The target was oxidized purine nucleoside triphosphate hydrolase, from Eutheria.

Target sequence: MGISRLYTLVLVLEPQRVLLGMKKRGFGVGRWNGFGGKVQEGETIEDGAKRELQEESGLTVDALHKVGQIVFEFAGDPELMDVHIFRTDSVRGTPVESDEMRPQWFQLDQIPFEDMWPDDRYWFPLLLQKKKFHGYFKFRGHNTILEHTLREVDTA

Starting minibinder sequence: MTKEEAEEKLKELFKKDPELYRKHLKQENGSLYDKYKDDFEGFYKTKFWDDLSLSFRVEYFELLQ

Predicted starting complex, target first:
């Protein structure tokens, strides 16, 4: 029962490919991830998701579809990460490398799970099937999942 | 412990072990290494600290106990 902080995560998902970014610095450096970050004071979660997508990839979007929510706990750290996950297939622009992320398209059968956060193996299949989900993952360090829950839901 | 307590303990850890700080800085924010490798006090006060704070806490949580 800790204080939680709101985060966003956006997956640009097309019928045959997904856009991921190589995190170039900071939390999660060296791993491929979706685009996102902390929600700022005075903005909605969805507005934060759009802003982070633009800042990290150069892409703009008209509509995001909420697909999931995952709470992360890191053992020893009292601050929970309350991650709201969105999908879109209607972006404008061409992905551009930023100081934070190096974008790259991946075919859906070539998603680099071994170079992503280990929880992604659990929920990416649901994302790819356009299902909605709620989850919880407790980590020790960056690599070990101590426990988790994950369930499909009708409303994300 | 609170986030603030954890961050204060992390600061103490890196003061006692500057090579550990430099290793982590290089691995996770290499573009800032030359500027801050000998200046954790300055790095802690930058906007980049908040971005890296969770990574540092996650990595060193057992040592902060």
């Amino acid at each position: 029962m800790g204080i939680s902080r709101l985060y966003t995560l956006v997956l640009v998902l097309e019928p045959q490919r997904v856009l991921l970014g190589m995190k170039k610095r900071g939390f999660g450096v060296g791993r491929w991830n979706g685009f996102g970050g902390k929600v700022q004071e005075g903005e909605t979660i969805e507005d934060g998701a759009k802003r982070e997508l633009q800042e990290e990839s150069g892409l703009t979007v008209d509509a995001l579809h909420k697909v999931g929510q995952i709470v992360f706990e890191f053992a020893g750290d009292p601050e929970l990460m309350d991650v709201h996950i969105f999908r879109t297939d209607s972006v404008r622009g061409t992905p551009v490398e930023s100081d934070e992320m190096r974008p790259q398209w991946f075919q859906l059968d070539q998603i680099p799970f071994e170079d992503m956060w280990p929880d992604d193996r659990y929920w990416f299949p649901l994302l790819l099937q356009k299902k909605k989900f709620h989850g919880y993952f407790k980590f020790r360090g960056h690599n070990t999942i101590l426990e988790h829950t994950l369930r499909e839901v009708d409303t994300a | 412990m609170t986030k603030e307590e954890a961050e204060e303990k992390l600061k103490e850890l890196f003061k006692k072990d500057p090579e550990l700080y430099r290793k982590h800085l290089k691995q996770e924010n290499g573009s800032l290494y030359d500027k801050y490798k000998d200046d954790f006090e300055g790095f802690y006060k930058t906007k980049f600290w908040d971005d890296l704070s969770l990574s540092f806490r996650v990595e060193y949580f057992e040592l902060l106990q």

Every structure and binding outcome described here was predicted by computation, and none was measured.

The first step put tyrosine in place of the binder's Asn29, a loop residue that lay against target Arg25, and proline in place of Gly30, which sat in the third helix without a lasting target contact. For this variant, binding to the target probably improved greatly, and it became the parent, the design on which further mutations were made. Tyr29 rested on both Arg25 and Gly26 of the target, Pro30 made no consistent contact, and binder Asp51 gained a hydrogen bond to the backbone of target Phe27. The ring may have covered more of this target loop while proline stiffened the binder, but their contributions were not separated.

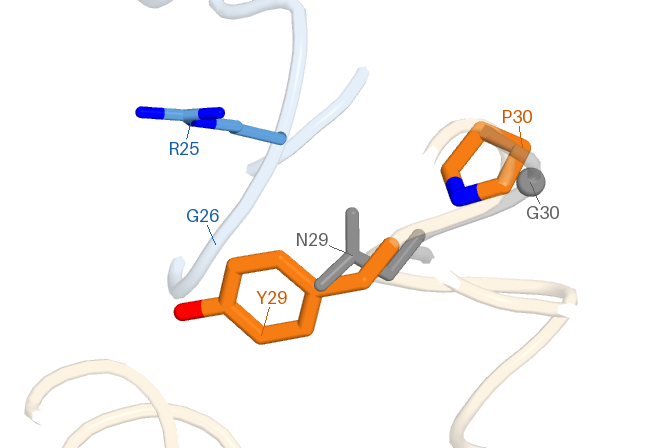
Tyrosine in place of Asn29 and proline in place of Gly30, with old side chains in gray, new ones in orange, and target Arg25 and Gly26 in blue. Only one of the repeated predictions is pictured each time, with dashes for its possible hydrogen bonds; only those that persist from model to model count as bonds in the text.

The second step placed two mutations in the binder's fifth helix: threonine in place of Asp50, which formed salt bridges with target Arg5 and Lys38, and methionine in place of Arg57, which paired with target Asp77. Calculations indicated that the pair strongly disfavored complex formation, so the parent was kept. The variant could not be placed reliably on the target. Both mutations removed a complementary charge, a plausible cause of the loss.

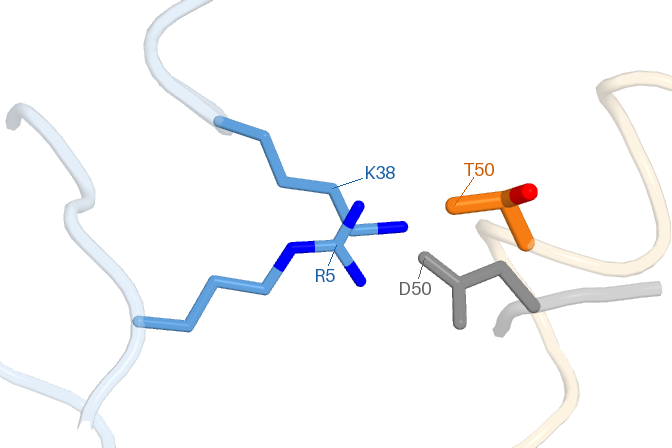
Threonine in place of Asp50, overlaid on the parent's pose beside target Arg5 and Lys38.

Next came lysine in place of Glu28, in the second helix, and leucine in place of Asp51, in the fifth. Both old residues touched target Gly26 and hydrogen-bonded to the backbone of target Phe27, and Asp51 also formed a salt bridge with target Lys38. The predicted effect on binding was highly unfavorable, and neither mutation was retained. Lys28 kept only the position's backbone-to-backbone hydrogen bond with Gly26, while Leu51 lay against Phe27. Nonpolar contact apparently could not make up for the polar bonds of the carboxylates.

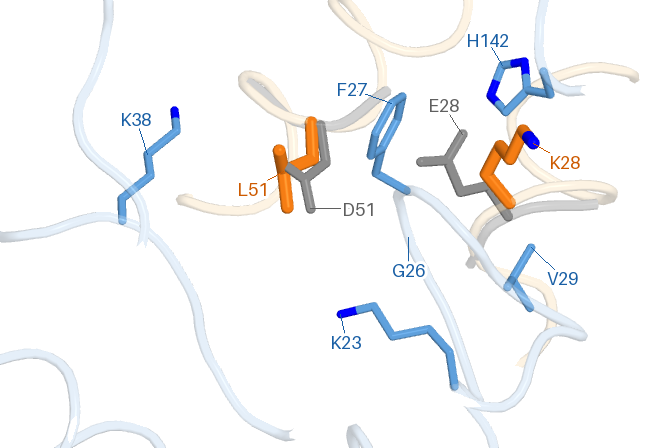
Leucine in place of Asp51 and lysine in place of Glu28, near target Gly26, Phe27 and Lys38.

The fourth step combined glutamate in place of Lys3 with tyrosine in place of Asp51. Lys3, in the binder's first helix, paired with target Glu79 while lying near the like charge of target Arg5; Asp51 linked target Gly26, Phe27 and Lys38. The change was modelled as strongly destabilizing for binding and was set aside. No dependable bound arrangement emerged. Each mutation removed a salt-bridge partner, so either could have contributed.

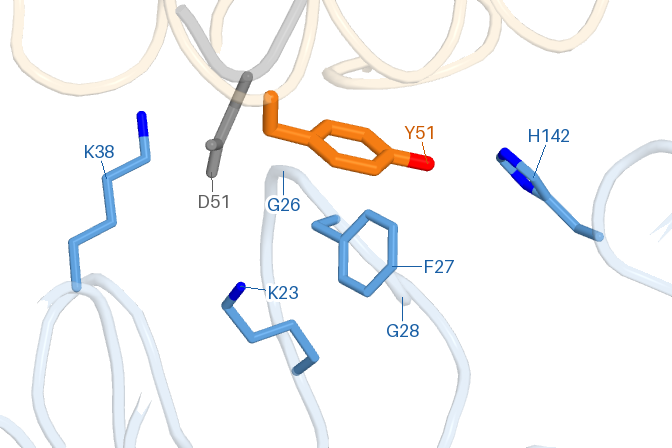
Tyrosine in place of Asp51, with target Lys23, Gly26, Phe27 and Lys38.

The fifth step put histidine in place of Gln27, a second-helix residue that only grazed target Val29, and asparagine in place of Asp51, the partner of target Lys38. Binding probably deteriorated sharply for this variant, and the parent stood. Its position on the target was uncertain. Asparagine has nearly the shape of aspartate without the charge, which suggested that the charge mattered, although the histidine could not be excluded as a cause.

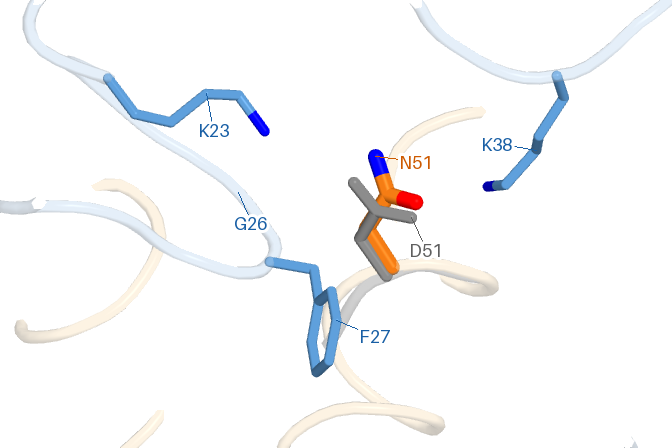
Asparagine in place of Asp51, superimposed on the parent's pose near target Gly26, Phe27 and Lys38.

The sixth step introduced tryptophan in place of both Phe48 and Val58 in the fifth helix. Phe48 leaned on target Arg25, and Val58 nestled among target Phe27, Phe74, Gly141 and His142. According to the calculations, these mutations heavily disfavored the complex, and they were dropped. The variant found no convincing binding mode. An indole may have been too bulky for the space that valine filled, though the change at position 48 was not tested separately.

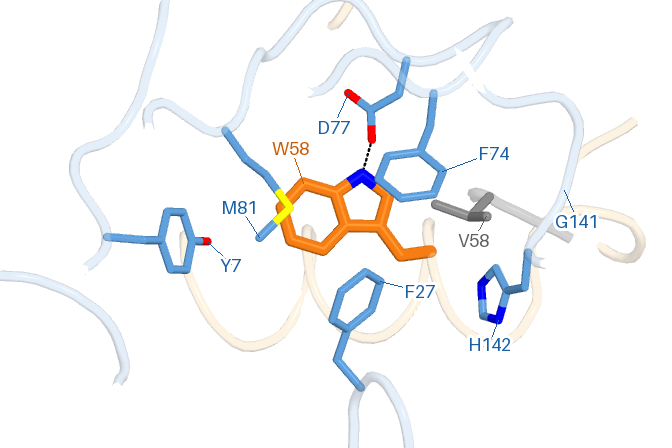
Tryptophan in place of Val58, among target Phe27, Phe74, Gly141 and His142.

The seventh step was a single mutation, tyrosine in place of Glu28, which touched target Gly26 and hydrogen-bonded to the backbone of target Phe27. Its computed effect was favorable for binding, and the variant became the parent. Tyr28 gave up the Phe27 bond, preserved the main-chain bond with Gly26 and reached target Val29. Covering that nonpolar side chain likely repaid the lost hydrogen bond, and position 28 evidently did not need an acid.

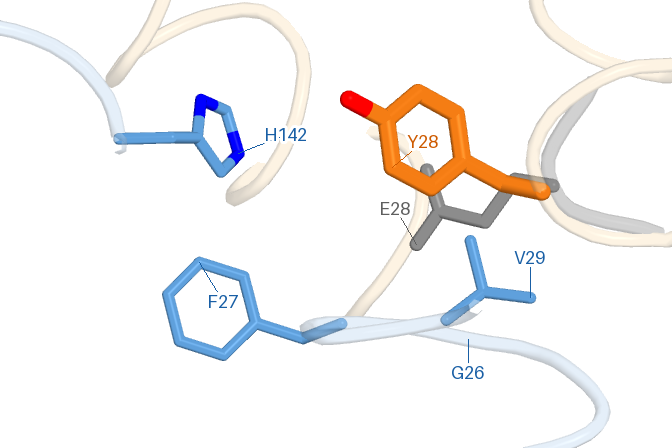
Tyrosine in place of Glu28, beside target Gly26, Phe27, Val29 and His142.

Asparagine in place of Arg57 followed, altering only the residue that formed a salt bridge with target Asp77. The predicted verdict was a large destabilization of binding, so arginine stayed. Asn57 still touched and hydrogen-bonded to Asp77, and some new packing appeared elsewhere, including binder Ala6 against target Pro78. However, binder Asp50 lost its salt bridge with target Lys38, and binder Asp51 lost contact with target Gly26. A short, neutral amide seemed a poor substitute for a long, positive side chain at this acidic loop.

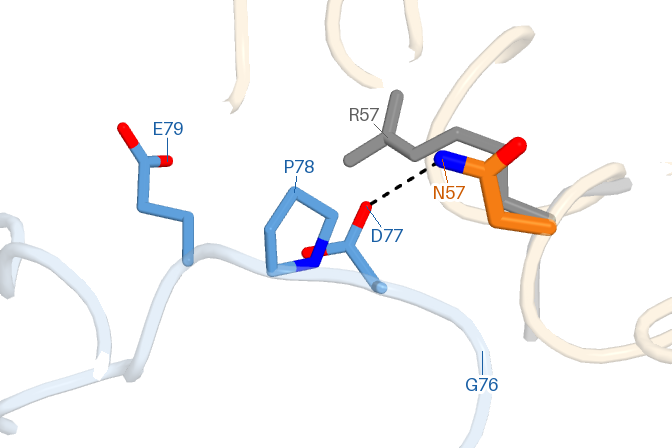
Asparagine in place of Arg57, facing target Gly76, Asp77, Pro78 and Glu79.

The ninth step paired glutamate in place of Lys3, the partner of target Glu79, with phenylalanine in place of Tyr29, which covered target Arg25 and Gly26. For this variant, binding probably became much weaker, and the parent was unchanged. Phe29 kept the same packing, but Glu3 now brought a negative charge against Glu79. Binder Arg57 gained a salt bridge with Glu79, whereas binder Asp51 lost its bridge with target Lys38 and binder Phe61 left target Ala75. Charge repulsion, the missing hydroxyl or both may have shifted the interface.

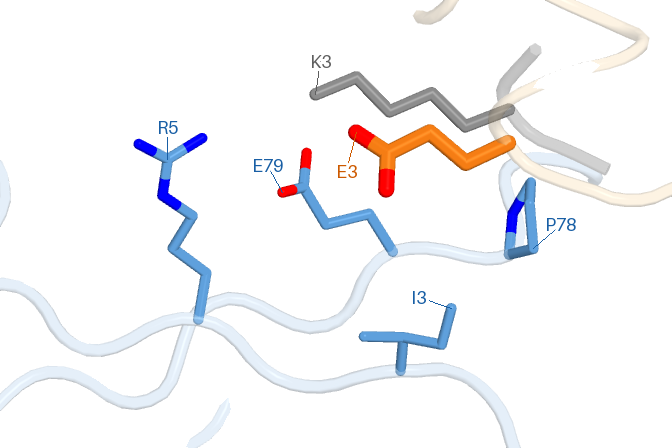
Glutamate in place of Lys3, near target Arg5, Pro78 and Glu79.

The tenth step put tryptophan in place of Leu54, which met target Phe27 from the fifth helix, and valine in place of Phe61, a loop residue lying over target Ala75 and Gly76. Calculations indicated that the mutations greatly disfavored association, and neither was carried forward. The bound geometry was too uncertain to interpret. Crowding near Phe27 and reduced coverage of the target loop were both possible reasons.

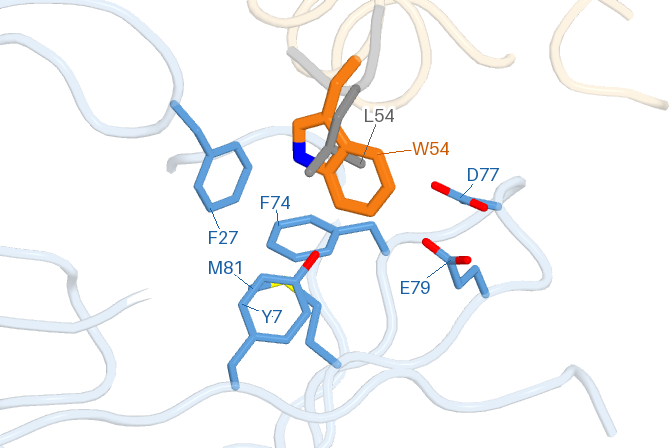
Tryptophan in place of Leu54, with target Tyr7, Phe27, Phe74 and Met81.

The eleventh step brought valine in place of Tyr28, whose ring lay on target Val29, and aspartate in place of Ser31, a third-helix residue that just brushed target Arg25. The expected effect on binding was favorable, and this variant took over as the parent. Val28 sat against target Gly26 with the backbone hydrogen bond intact, Asp31 formed a salt bridge with Arg25, and binder Arg57 added one with target Glu79. Better charge pairing offered a likely explanation, though the compact valine may also have helped.

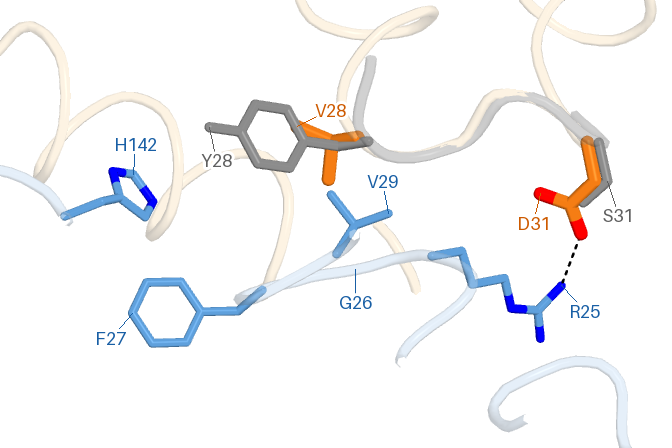
Valine in place of Tyr28 and aspartate in place of Ser31, near target Arg25, Gly26 and Val29.

The twelfth step put alanine in place of Asp31, the new partner of target Arg25. It was computed to be destabilizing for binding, and aspartate was retained. Ala31 had no persistent contact with the target. Because nothing else was mutated, this comparison supported a contribution from the salt bridge itself.

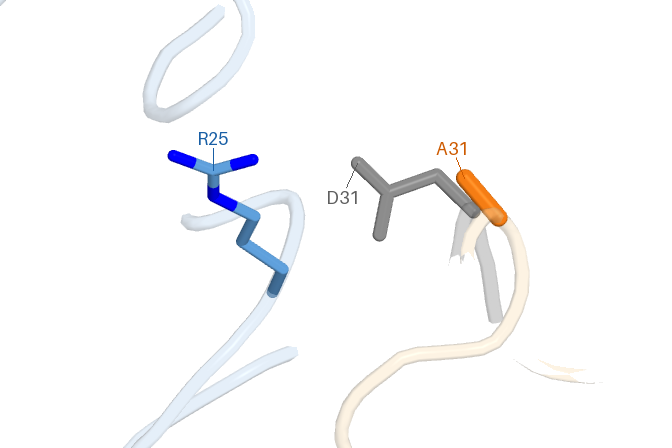
Alanine in place of Asp31, opposite target Arg25.

The thirteenth step placed aspartate in place of both Phe48, which rested on target Arg25, and Arg57, which now bridged target Asp77 and Glu79. Binding probably deteriorated severely, and the variant was discarded. No trustworthy placement was obtained. An acid at position 57 would be expected to repel the acidic loop, and any attraction between Asp48 and Arg25 was apparently not enough to compensate.

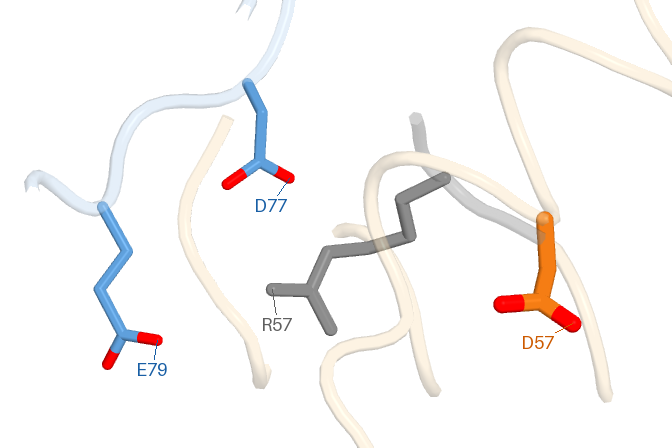
Aspartate in place of Arg57, laid onto the parent's pose next to target Asp77 and Glu79.

The fourteenth step joined glutamate in place of Lys3, still paired with target Glu79, to proline in place of Phe61, which touched target Gly76. Calculations indicated that the combination was roughly neutral toward complex formation, and the parent remained. Pro61 kept the Gly76 contact, while Glu3 lost the salt bridge and sat near the like charge of Glu79. Neither that bridge nor the aromatic ring seemed essential in this parent, although opposing effects could have cancelled.

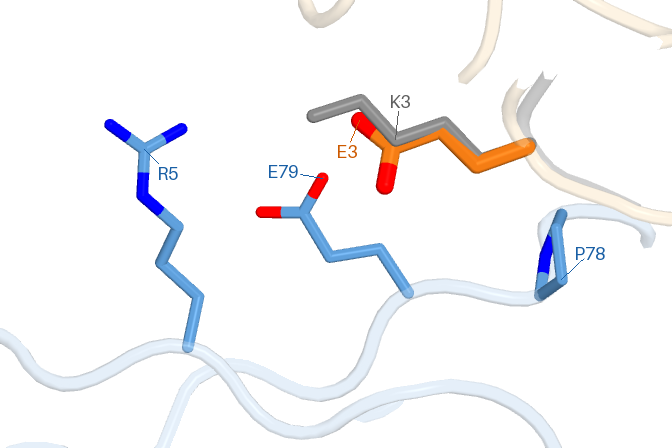
Glutamate in place of Lys3, shown with target Arg5, Pro78 and Glu79.

The fifteenth step put histidine in place of Val28, which adjoined target Gly26, and tyrosine in place of Asp51, which engaged target Gly26, Phe27 and Lys38. The modelled effect was very unfavorable for binding, and the parent was kept. His28 hydrogen-bonded to the Gly26 backbone and touched target Val29. Tyr51 lay against target Tyr7, Phe27 and Lys38 but lacked the aspartate's hydrogen bond and salt bridge. Binder Arg57 also lost its bridge to target Glu79, and binder Glu59 its hydrogen bond to target His142. The added ring contacts apparently did not repay these polar losses.

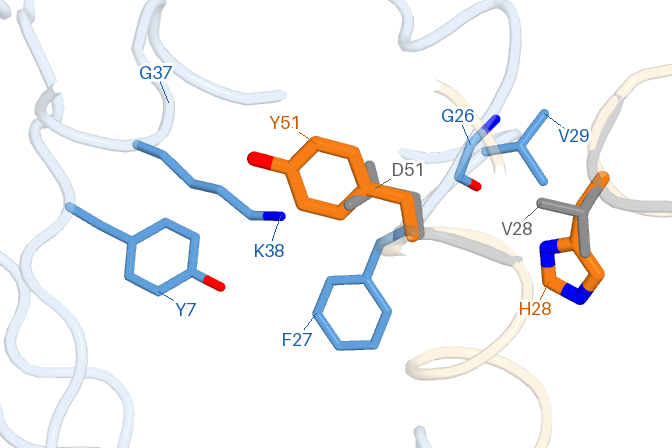
Tyrosine in place of Asp51 and histidine in place of Val28, among target Tyr7, Gly26, Phe27, Val29 and Lys38.

The sixteenth step combined glutamate in place of Lys3, beside target Glu79, with tyrosine in place of Val28, beside target Gly26. The prediction was a marked destabilization of binding, so neither was adopted. Glu3 again faced a like charge, and Tyr28 kept the backbone bond while touching target Val29 and hydrogen-bonding to target His142. Binder Glu59 lost its own bond to His142, and binder Asp51 lost its hold on Gly26 and the target's Phe27 backbone. Since tyrosine had earlier outperformed glutamate here, its value may have depended on its surroundings and on what it replaced; Glu3 could also have contributed.

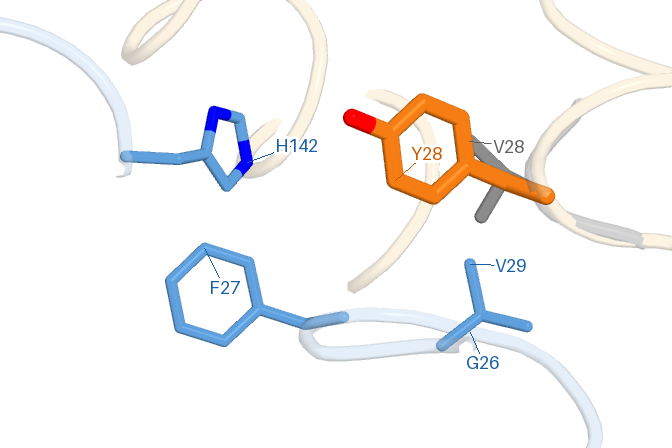
Tyrosine in place of Val28, near target Gly26, Phe27, Val29 and His142.

The seventeenth step put histidine in place of Val28, the neighbor of target Gly26, and leucine in place of Glu59, a fifth-helix residue that touched and hydrogen-bonded to target His142. For this variant, binding probably fell substantially, and the parent stood. His28 held the backbone bond and reached target Val29, Leu59 scarcely met His142, and binder Asp51 lost its hydrogen bond to target Phe27. The ring at position 28 may have disturbed the fit, and leucine could not replace glutamate's hydrogen bond, but neither effect was isolated.

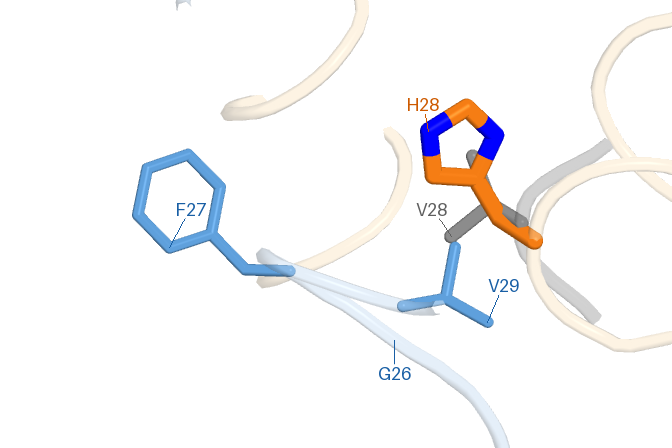
Histidine in place of Val28, alongside target Gly26, Phe27 and Val29.

The best design overall came from the eleventh step and was predicted to bind far better than the start, with a confidently modelled interface. It carried valine in place of Glu28, tyrosine in place of Asn29, proline in place of Gly30 and aspartate in place of Ser31.

Final sequence: MTKEEAEEKLKELFKKDPELYRKHLKQVYPDLYDKYKDDFEGFYKTKFWDDLSLSFRVEYFELLQ

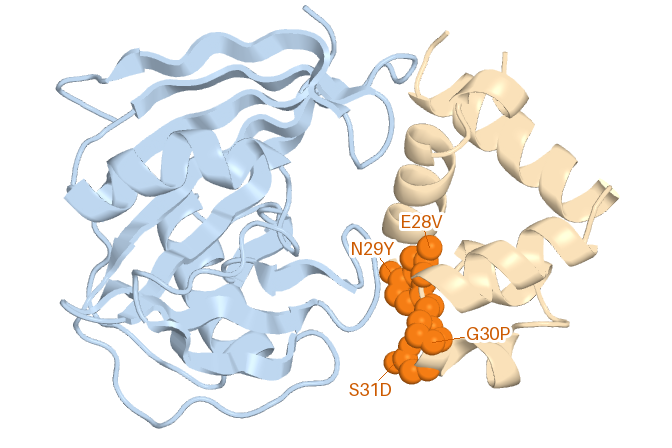
The whole final complex, with the target in pale blue, the binder in pale orange and the side chains that differ from the start as orange spheres.

Taken together, the predictions favored a binder that fitted closely against the target loop from Arg25 to Phe27 and matched the charges around it. On the binder, that meant a backbone hydrogen bond from position 28 to target Gly26, with valine there in the best design, tyrosine at 29 accompanied by proline at 30, and an acid at 31 facing target Arg25. Along the fifth helix, they favored aspartates at 50 and 51 toward target Lys38, with Asp50 also reaching target Arg5 and Asp51 the Phe27 backbone, and arginine at 57 toward target Asp77 and Glu79. Single mutations supported Asp31 and Arg57 most directly. Every replacement of Asp51 fared much worse, though always alongside another mutation.

The favored packing came from binder Phe48 on target Arg25 and the moderately sized Leu54 and Val58 around target Phe27, with binder Glu59 hydrogen-bonded to target His142; these preferences rested on paired mutations. Binder positions 3 and 61 appeared more tolerant in one combination. The predictions argued against neutralizing or reversing the central charges, crowding the nonpolar contacts with tryptophan, and trading the fifth helix's polar bonds for extra packing.